The starting design was a 74-residue minibinder that laid two helices and the strands of a small sheet against a largely helical surface of its target, a bacterial protein containing a GmrSD restriction endonuclease domain. All structures and binding outcomes described here were computed, and none was measured in an assay.

Target sequence: MGLEPSQYTSKAVHRQLARFTDWLEQQSGVPGKYEDYIVRSGKNAYEVEHIWANHYDRYADVFDQQGDFDRTRNHIGGLLLLPKKINASLNDLTYAEKLPHYLKANALTQSLHEAFYDKNPGFRQTLQKHGLEFKPLEEFGLTEMKKRSMLYSKFAALIWSPDRLLGEDA

Starting design: MKIKEVKNDEELYDAMYKILKEFYPNKSDEKIEKLAKKAVEKIKEKKKKYPDKVLEPWVYIDPDGNIIEFPIYR

Predicted complex (target, then binder):
């Protein structure tokens, strides 16, 4: 427990992931669930899921120091939002072991699994419409972490564009 | 990953200036300054107009994954 817990459990990150998940689902033709996703306490709460389990030993060939692993593990693109009751059961699993569970969750989480894409044409249309380069990932290493963080940055730009704030003044 | 909460008008202006430079790299510094001041004004107007609404924060995420949040807005 050497990690700074406020970074992955902060109210801000939780809210951002909730908006990403809700926006992606609404764009794909699914009714919005934002008010459900932002719940942080009680039996129906959601929690931030780290795609990289807290196991530096599994990434020691990539990172010379624990601190670099810890910082990278907390990149926004390595985070998902899952029900509290499910999140606890995934804690130490490898990425490959997590994937079958991810398929049963929300669209942001399901986007990692190959099976989701074949069965969800609305999701594929959303990716094409907005130029979002989501794809299924059999592995989730450093390259995938960085690319997914850039995709989440694009979410923020689509949802919270300066054009929406400034309009004609821009 | 770092998250900065904007707490006052000066910090909001500085954040907006930085963000607008990145979104509009071809605009002059003078134009960006005017847009940043306008953005601060619009955010403050929205807060005055809807004082009782629960507002979602406006979020910027830079290419390195650093996060800046602004006043809640929905």
């Amino acid at each position: 427990m050497g990690l700074e817990p406020s970074q992955y459990t902060s109210k801000a990150v939780h809210r951002q992931l909730a908006r990403f998940t809700d926006w992606l689902e609404q764009q794909s033709g699914v009714p919005g669930k934002y008010e459900d996703y932002i719940v942080r306490s009680g039996k129906n709460a959601y929690e931030v899921e780290h795609i990289w389990a807290n196991h530096y030993d599994r990434y020691a060939d990539v990172f010379d120091q624990q601190g670099d692993f810890d910082r990278t593990r907390n990149h926004i693109g390595g985070l998902l939002l899952l029900p509290k009751k499910i999140n606890a059961s995934l804690n130490d699993l490898t990425y490959a072991e997590k994937l079958p569970h991810y398929l049963k969750a929300n669209a942001l989480t399901q986007s990692l699994h190959e099976a989701f894409y074949d069965k969800n044409p609305g999701f594929r249309q959303t990716l094409q419409k907005h130029g979002l380069e989501f794809k299924p990932l059999e592995e989730f290493g450093l390259t995938e972490m960085k690319k997914r963080s850039m995709l989440y940055s694009k979410f923020a730009a689509l949802i919270w564009s300066p054009d929406r704030l400034l309009g004609e003044d821009a | 990953m770092k998250i900065k909460e904007v707490k006052n008008d000066e910090e909001l202006y500085d954040a907006m200036y930085k963000i607008l430079k990145e979104f509009y790299p071809n605009k002059s510094d003078e134009k960006i300054e005017k847009l940043a001041k306008k953005a601060v004004e619009k955010i403050k107007e929205k807060k005055k107009k809807y004082p009782d609404k629960v507002l979602e924060p406006w979020v910027y995420i830079d290419p390195d994954g650093n996060i800046i949040e602004f006043p809640i807005y929905r």

The binder's helices covered a nonpolar patch formed by target P162, L165 and L166. Its second strand ran past target W160 toward F20 and A156, while binder E56 and E69 paired with target R19 and R15. Each trial modified the best design so far, called the parent, and every replacement refers to the binder.

Trial 1 made the replacement I61M in the second strand, where isoleucine lay against target F20, S153 and A156. The replacement was predicted to leave binding essentially unchanged, and the parent was retained. Methionine kept those contacts and the backbone hydrogen bond to target S153, and also reached target Q16, I76 and Y152. Binder E56 and P57 lost contacts with target W160, however, which may have offset the gain.

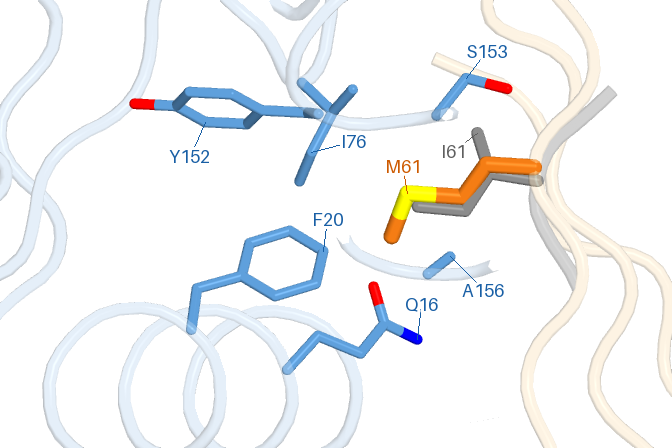
I61M beside target Q16, F20, I76, Y152, S153 and A156, with the old side chain gray, the new one orange and target residues blue. These views use one predicted model apiece and draw its polar contacts as dashes; a bond that most other predictions lack is treated as absent in the text.

Trial 2 combined M1Y/Y24A/W58V/I61M. M1 touched target I76, Y24 hydrogen-bonded to target D163, and W58 spanned target W160, S161, P162 and L165. In the prediction, this binder greatly underperformed the parent and could not be placed reliably. Since I61M alone was tolerated, suspicion fell on the other replacements, two of which removed aromatic rings from the interface.

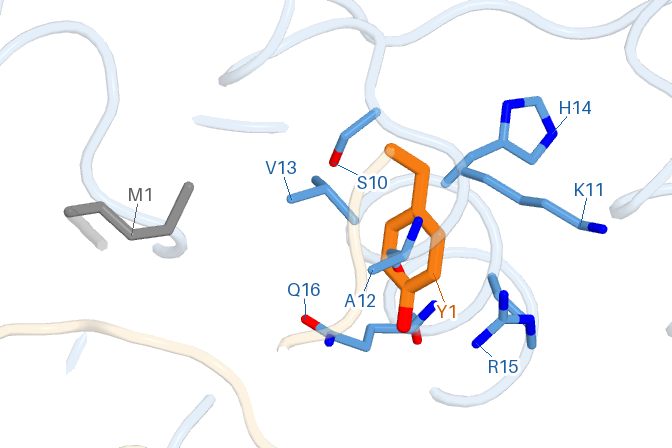
M1Y, with the variant laid onto the parent's pose, near target S10 through Q16.

Trial 3 tested I19L/F23Y/I43F/V59A. On the helices, I19 grazed target P162, F23 rested on target A157 and P162, and I43 met target L165; on the sheet, V59 contacted target Q16 and W160. Predicted affinity stood below the parent's, with no dependable binding geometry. Reshaping several nonpolar contacts at once probably spoiled the fit.

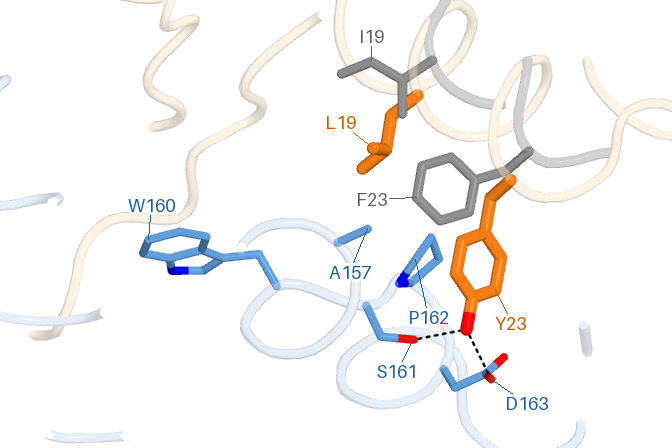
F23Y and I19L near target A157, W160, S161, P162 and D163.

Trial 4 introduced D62S in the second strand, where aspartate only brushed target S153. The variant's modelled grip tightened, and it became the parent. Serine touched the same residue just as lightly, and binder P57 lost its backbone hydrogen bond to target W160, so the contacts did not explain the gain. A small, neutral side chain may be easier to accommodate here than a carboxylate, which is costly to shield from water.

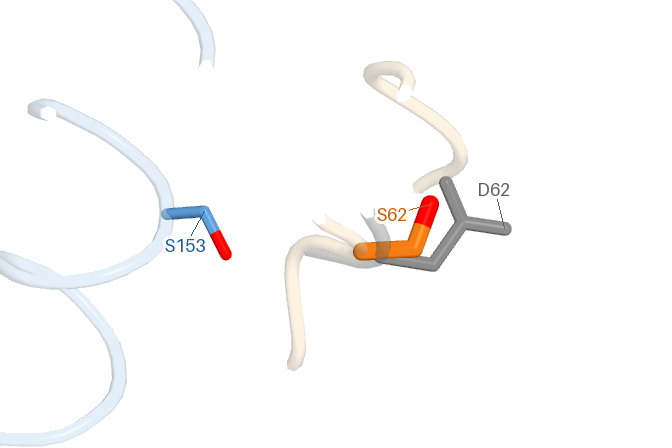
D62S beside target S153.

Trial 5 added N8T/L12Q/K46I/V54E, all at positions without steady target contact. The set was predicted to strengthen binding greatly, and all four replacements were carried forward in the new parent. Only I46, on the second helix, reached the target, grazing L165. Binder W58 settled against target P162, while a few contacts disappeared, including the salt bridge from binder K42 to target D169. These small shifts hardly accounted for the result; an effect on the binder's own fold was possible, and no single replacement could be credited.

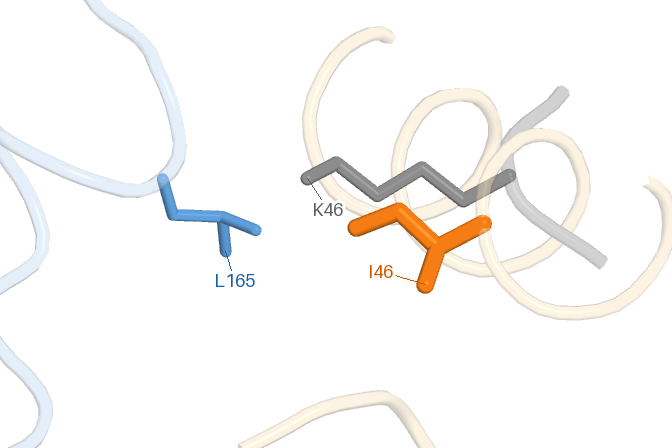
K46I beside target L165.

Trial 6 made L55F, at a loop position with no persistent target contact. The resulting binder was computed to perform far below the parent, and its placement was uncertain. Lost contacts offered no explanation, but the larger ring may have disturbed the loop leading into binder E56, P57 and W58.

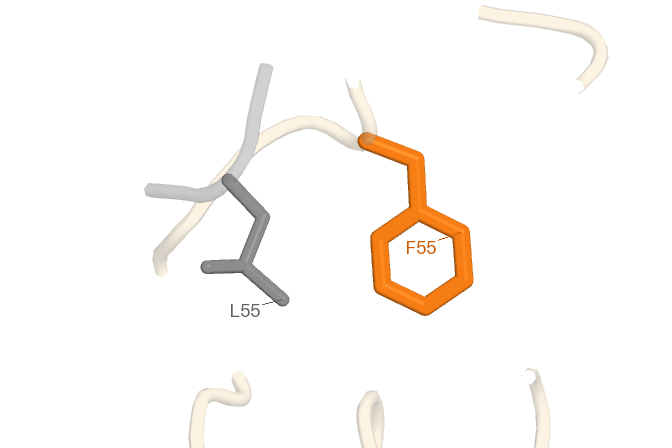
L55F, with the variant laid onto the parent's pose and no target residue close enough to draw.

Trial 7 combined K2Q/I3L/K38N/W58G. K2 stood clear of the target, I3 touched target Y8, and K38 formed a salt bridge with target D169. W58, besides its broad packing, hydrogen-bonded to the backbone of target W160. Expected affinity fell far below the parent's, and no convincing complex emerged. Glycine supplies neither the surface nor the hydrogen-bonding ring of tryptophan, a plausible cause, though the lost charge pair could also have mattered.

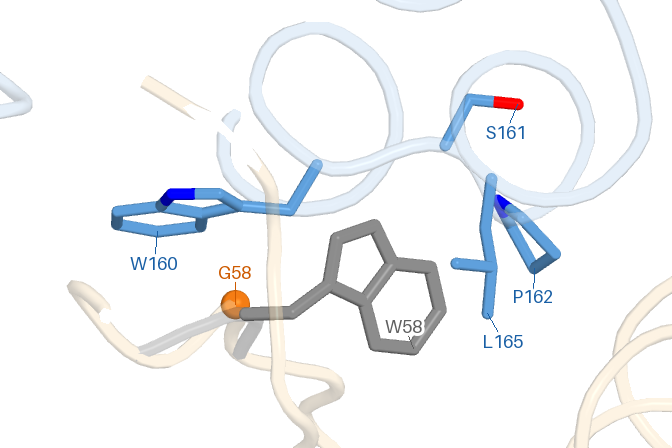
W58G near target W160, S161, P162 and L165.

Trial 8 tested S62F. In the current parent, the backbone of S62 hydrogen-bonded to target S153. The predicted grip loosened, and the replacement was discarded. Phenylalanine made no steady target contact, and binder W58 slipped off target P162. Together with D62S, this suggested that the position suited a small, uncharged residue that let the backbone approach the target.

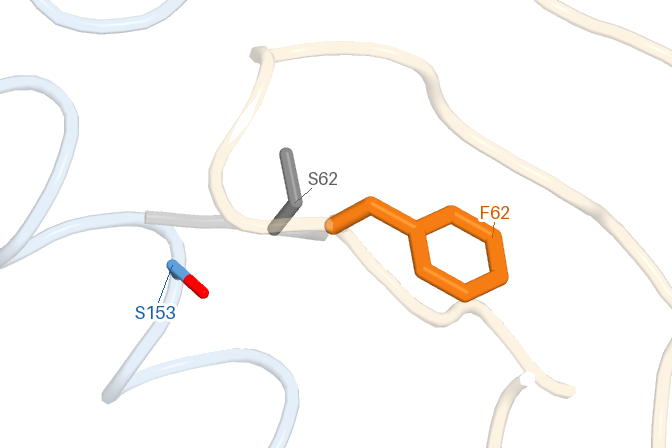
S62F beside target S153.

Trial 9 made M1Q/A39M/W58D/Y73Q. M1 lay on target I76, A39 skimmed target L165 and L166, W58 sat at the center of the interface, and Y73 had no lasting contact. The combination sharply weakened predicted binding. The binder shifted: D58 formed a salt bridge with target R19 and a hydrogen bond with target W160, M39 pressed on target P162 and L165, and Q1 lost contact. Binder L20 and F23 both left target P162. The new interactions apparently could not repay the loss of the original nonpolar packing.

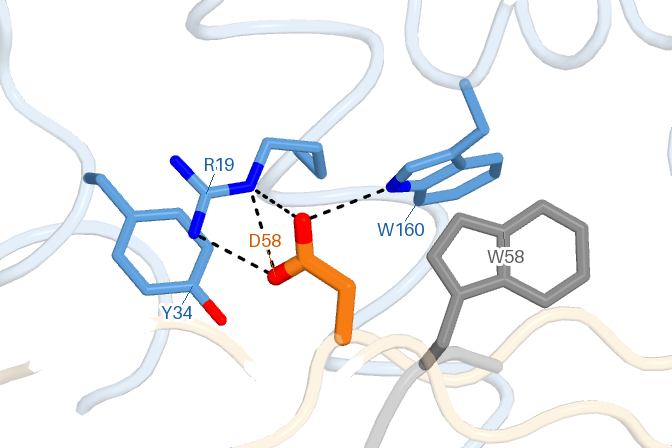
W58D, with the old binder laid onto the new pose, near target R19, Y34 and W160.

Trial 10 introduced L20W/I61F/S62H/I67H. L20 covered target P162 and L166, I61 and S62 flanked target S153, and I67 lay against target Q16 and I76. This binder greatly underperformed the parent in the model and had no well-defined pose. Every replacement put a rigid ring into the contact surface, so crowding was a likely cause.

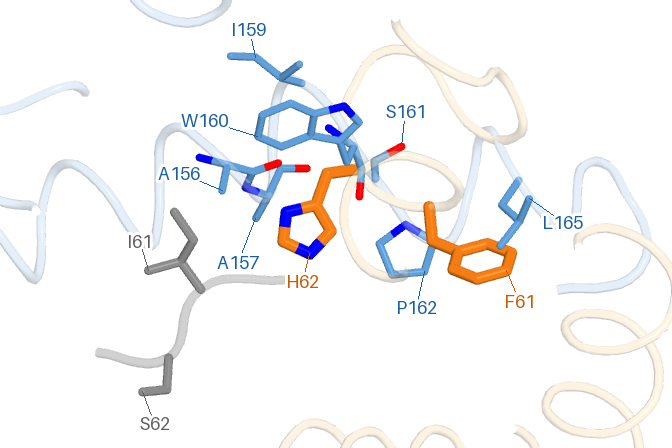
I61F and S62H, with the variant laid onto the parent's pose, near target A156, A157, I159, W160, S161, P162 and L165.

Trial 11 tested K2E/E56D/P57R/E69R. K2 made no steady contact, E56 paired with target R19, P57 rested on target R15, and E69 engaged target R15 and Q16. Computed affinity stood far below the parent's, and the binder's position was unresolved. The new arginines would face an already positive patch, and aspartate has a shorter reach than glutamate, so charge complementarity probably suffered.

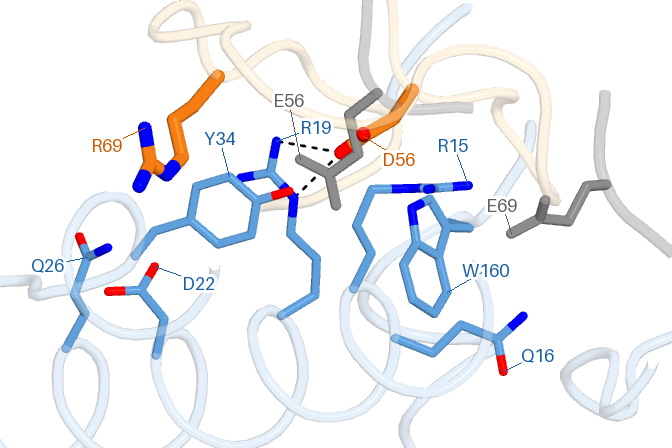
E56D and E69R near target R15, Q16, R19, D22, Q26, Y34 and W160.

Trial 12 made K42W on the second helix, where lysine lay against target L165. The modelled grip loosened drastically, leaving no trustworthy pose. A lysine can pack with its slender carbon chain while its charge stays in water; tryptophan, though more hydrophobic, was probably too bulky for that space.

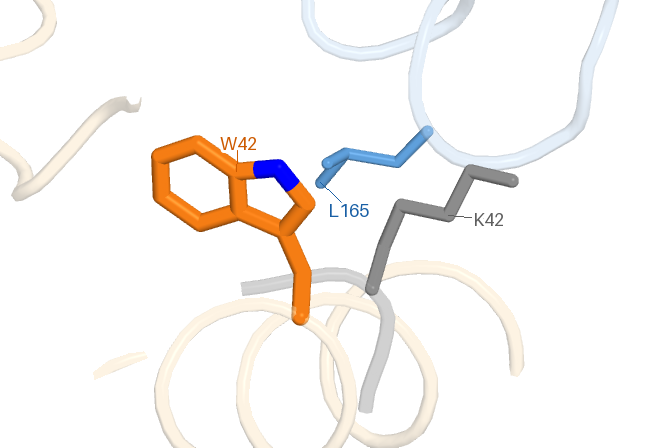
K42W beside target L165.

Trial 13 combined F23R/A39M/E56L/I61P. F23 and A39 bordered the target's nonpolar patch, E56 paired with target R19, and I61 bonded through its backbone to target S153. The set was predicted to weaken binding severely, and no reliable arrangement was found. Proline lacks an amide hydrogen and tends to break strands, unlike the tolerated methionine. Placing a charge on the nonpolar patch and removing a salt bridge could equally have contributed.

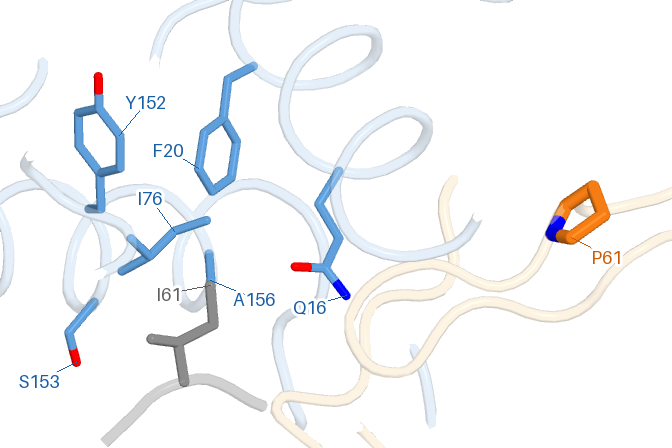
I61P, with the variant laid onto the parent's pose, near target Q16, F20, I76, Y152, S153 and A156.

Trial 14 introduced K2R/L35I/P57A/E69K. K2 lay outside the interface, L35 touched target L166 and D169, and P57 and E69 both met target R15. The variant was predicted to fare much worse than the parent and could not be docked with confidence. As in trial 11, the loss of P57 accompanied a charge reversal at position 69, so repulsion from target R15 was plausible but not isolated.

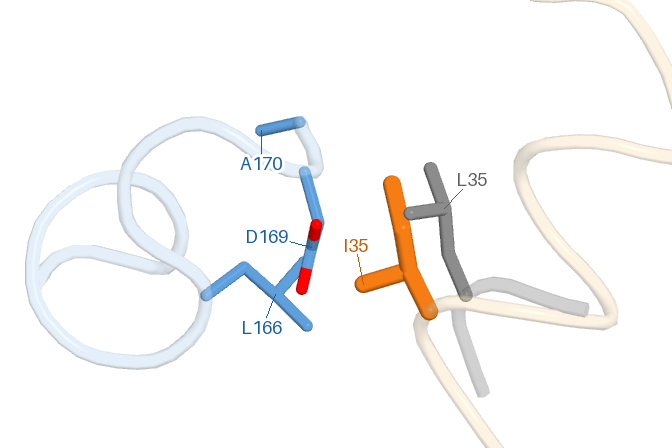
L35I, with the variant laid onto the parent's pose, near target L166, D169 and A170.

Trial 15 made L20I on the first helix, where leucine contacted target P162 and L166. Predicted affinity dropped far below the parent's, with no credible pose. Isoleucine has the same size but branches nearer the backbone and suits helices less well. The site therefore seemed to depend on leucine's shape as well as its hydrophobicity.

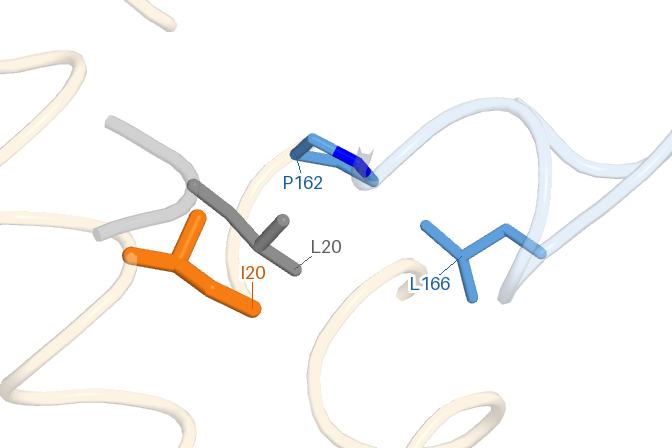
L20I, with the variant laid onto the parent's pose, near target P162 and L166.

Trial 16 tested P63V in the loop after the second strand, where proline lightly touched target S149, M150 and S153. The computed grip loosened greatly, and the binding geometry became uncertain. Such faint contacts explained little; proline's ring may instead have fixed the turn that positioned binder I61 and S62.

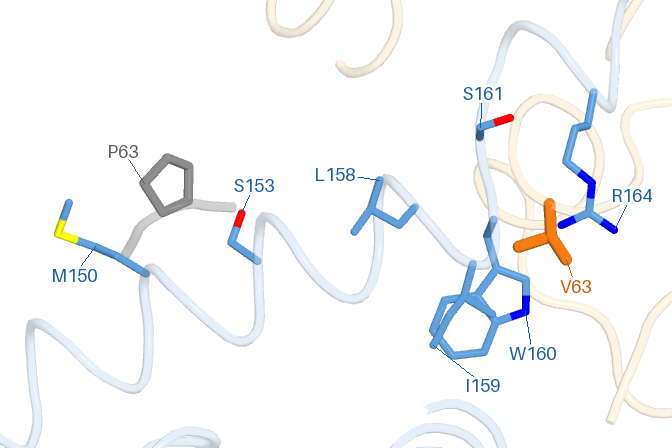
P63V, with the variant laid onto the parent's pose, near target M150, S153, L158, I159, W160, S161 and R164.

Trial 17 made M16K on the first helix, where methionine only grazed target L165. The replacement was expected to weaken binding severely, and the model gave no settled placement. A charge here may have disrupted the nonpolar packing within the binder and beside target L165.

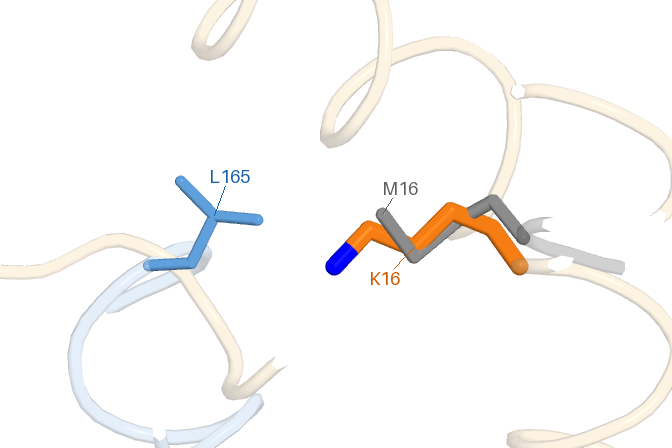
M16K, with the variant laid onto the parent's pose, near target L165.

The best design overall was the parent from trial 5, carrying N8T/L12Q/K46I/V54E/D62S. It was predicted to bind far better than the starting design, with a confidently modelled interface.

Final design: MKIKEVKTDEEQYDAMYKILKEFYPNKSDEKIEKLAKKAVEKIKEIKKKYPDKELEPWVYISPDGNIIEFPIYR

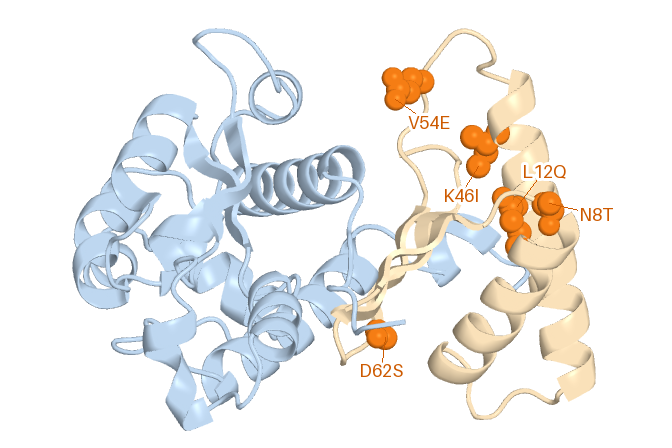
The final complex, with the target pale blue, the binder pale orange and side chains that differ from the start shown as orange spheres.

The predictions favored a binder that covered target P162, L165 and L166 with closely fitted side chains: leucine at binder positions 20 and 35, phenylalanine at 23, and the slender chain of lysine at 42. Tryptophan at 58 linked this patch to target W160, and every variant lacking it fared much worse, although each carried other replacements too. Along the second strand, the models favored valine at 59, isoleucine or methionine at 61 against target F20 and A156, and a small, neutral serine at 62, with backbone hydrogen bonds to target S153. Complementary charges bordered this core, with binder E56 and E69 facing target R19 and R15, and binder K38 facing target D169.

The predictions disfavored aromatic bulk at binder positions 42, 55 and 62, isoleucine at 20, lysine at 16 and valine in place of P63. On the weaker evidence of combined replacements, they also disfavored positive charge opposite target R15. The predicted gains came from replacements at or beyond the rim of the interface that left its central side chains in place.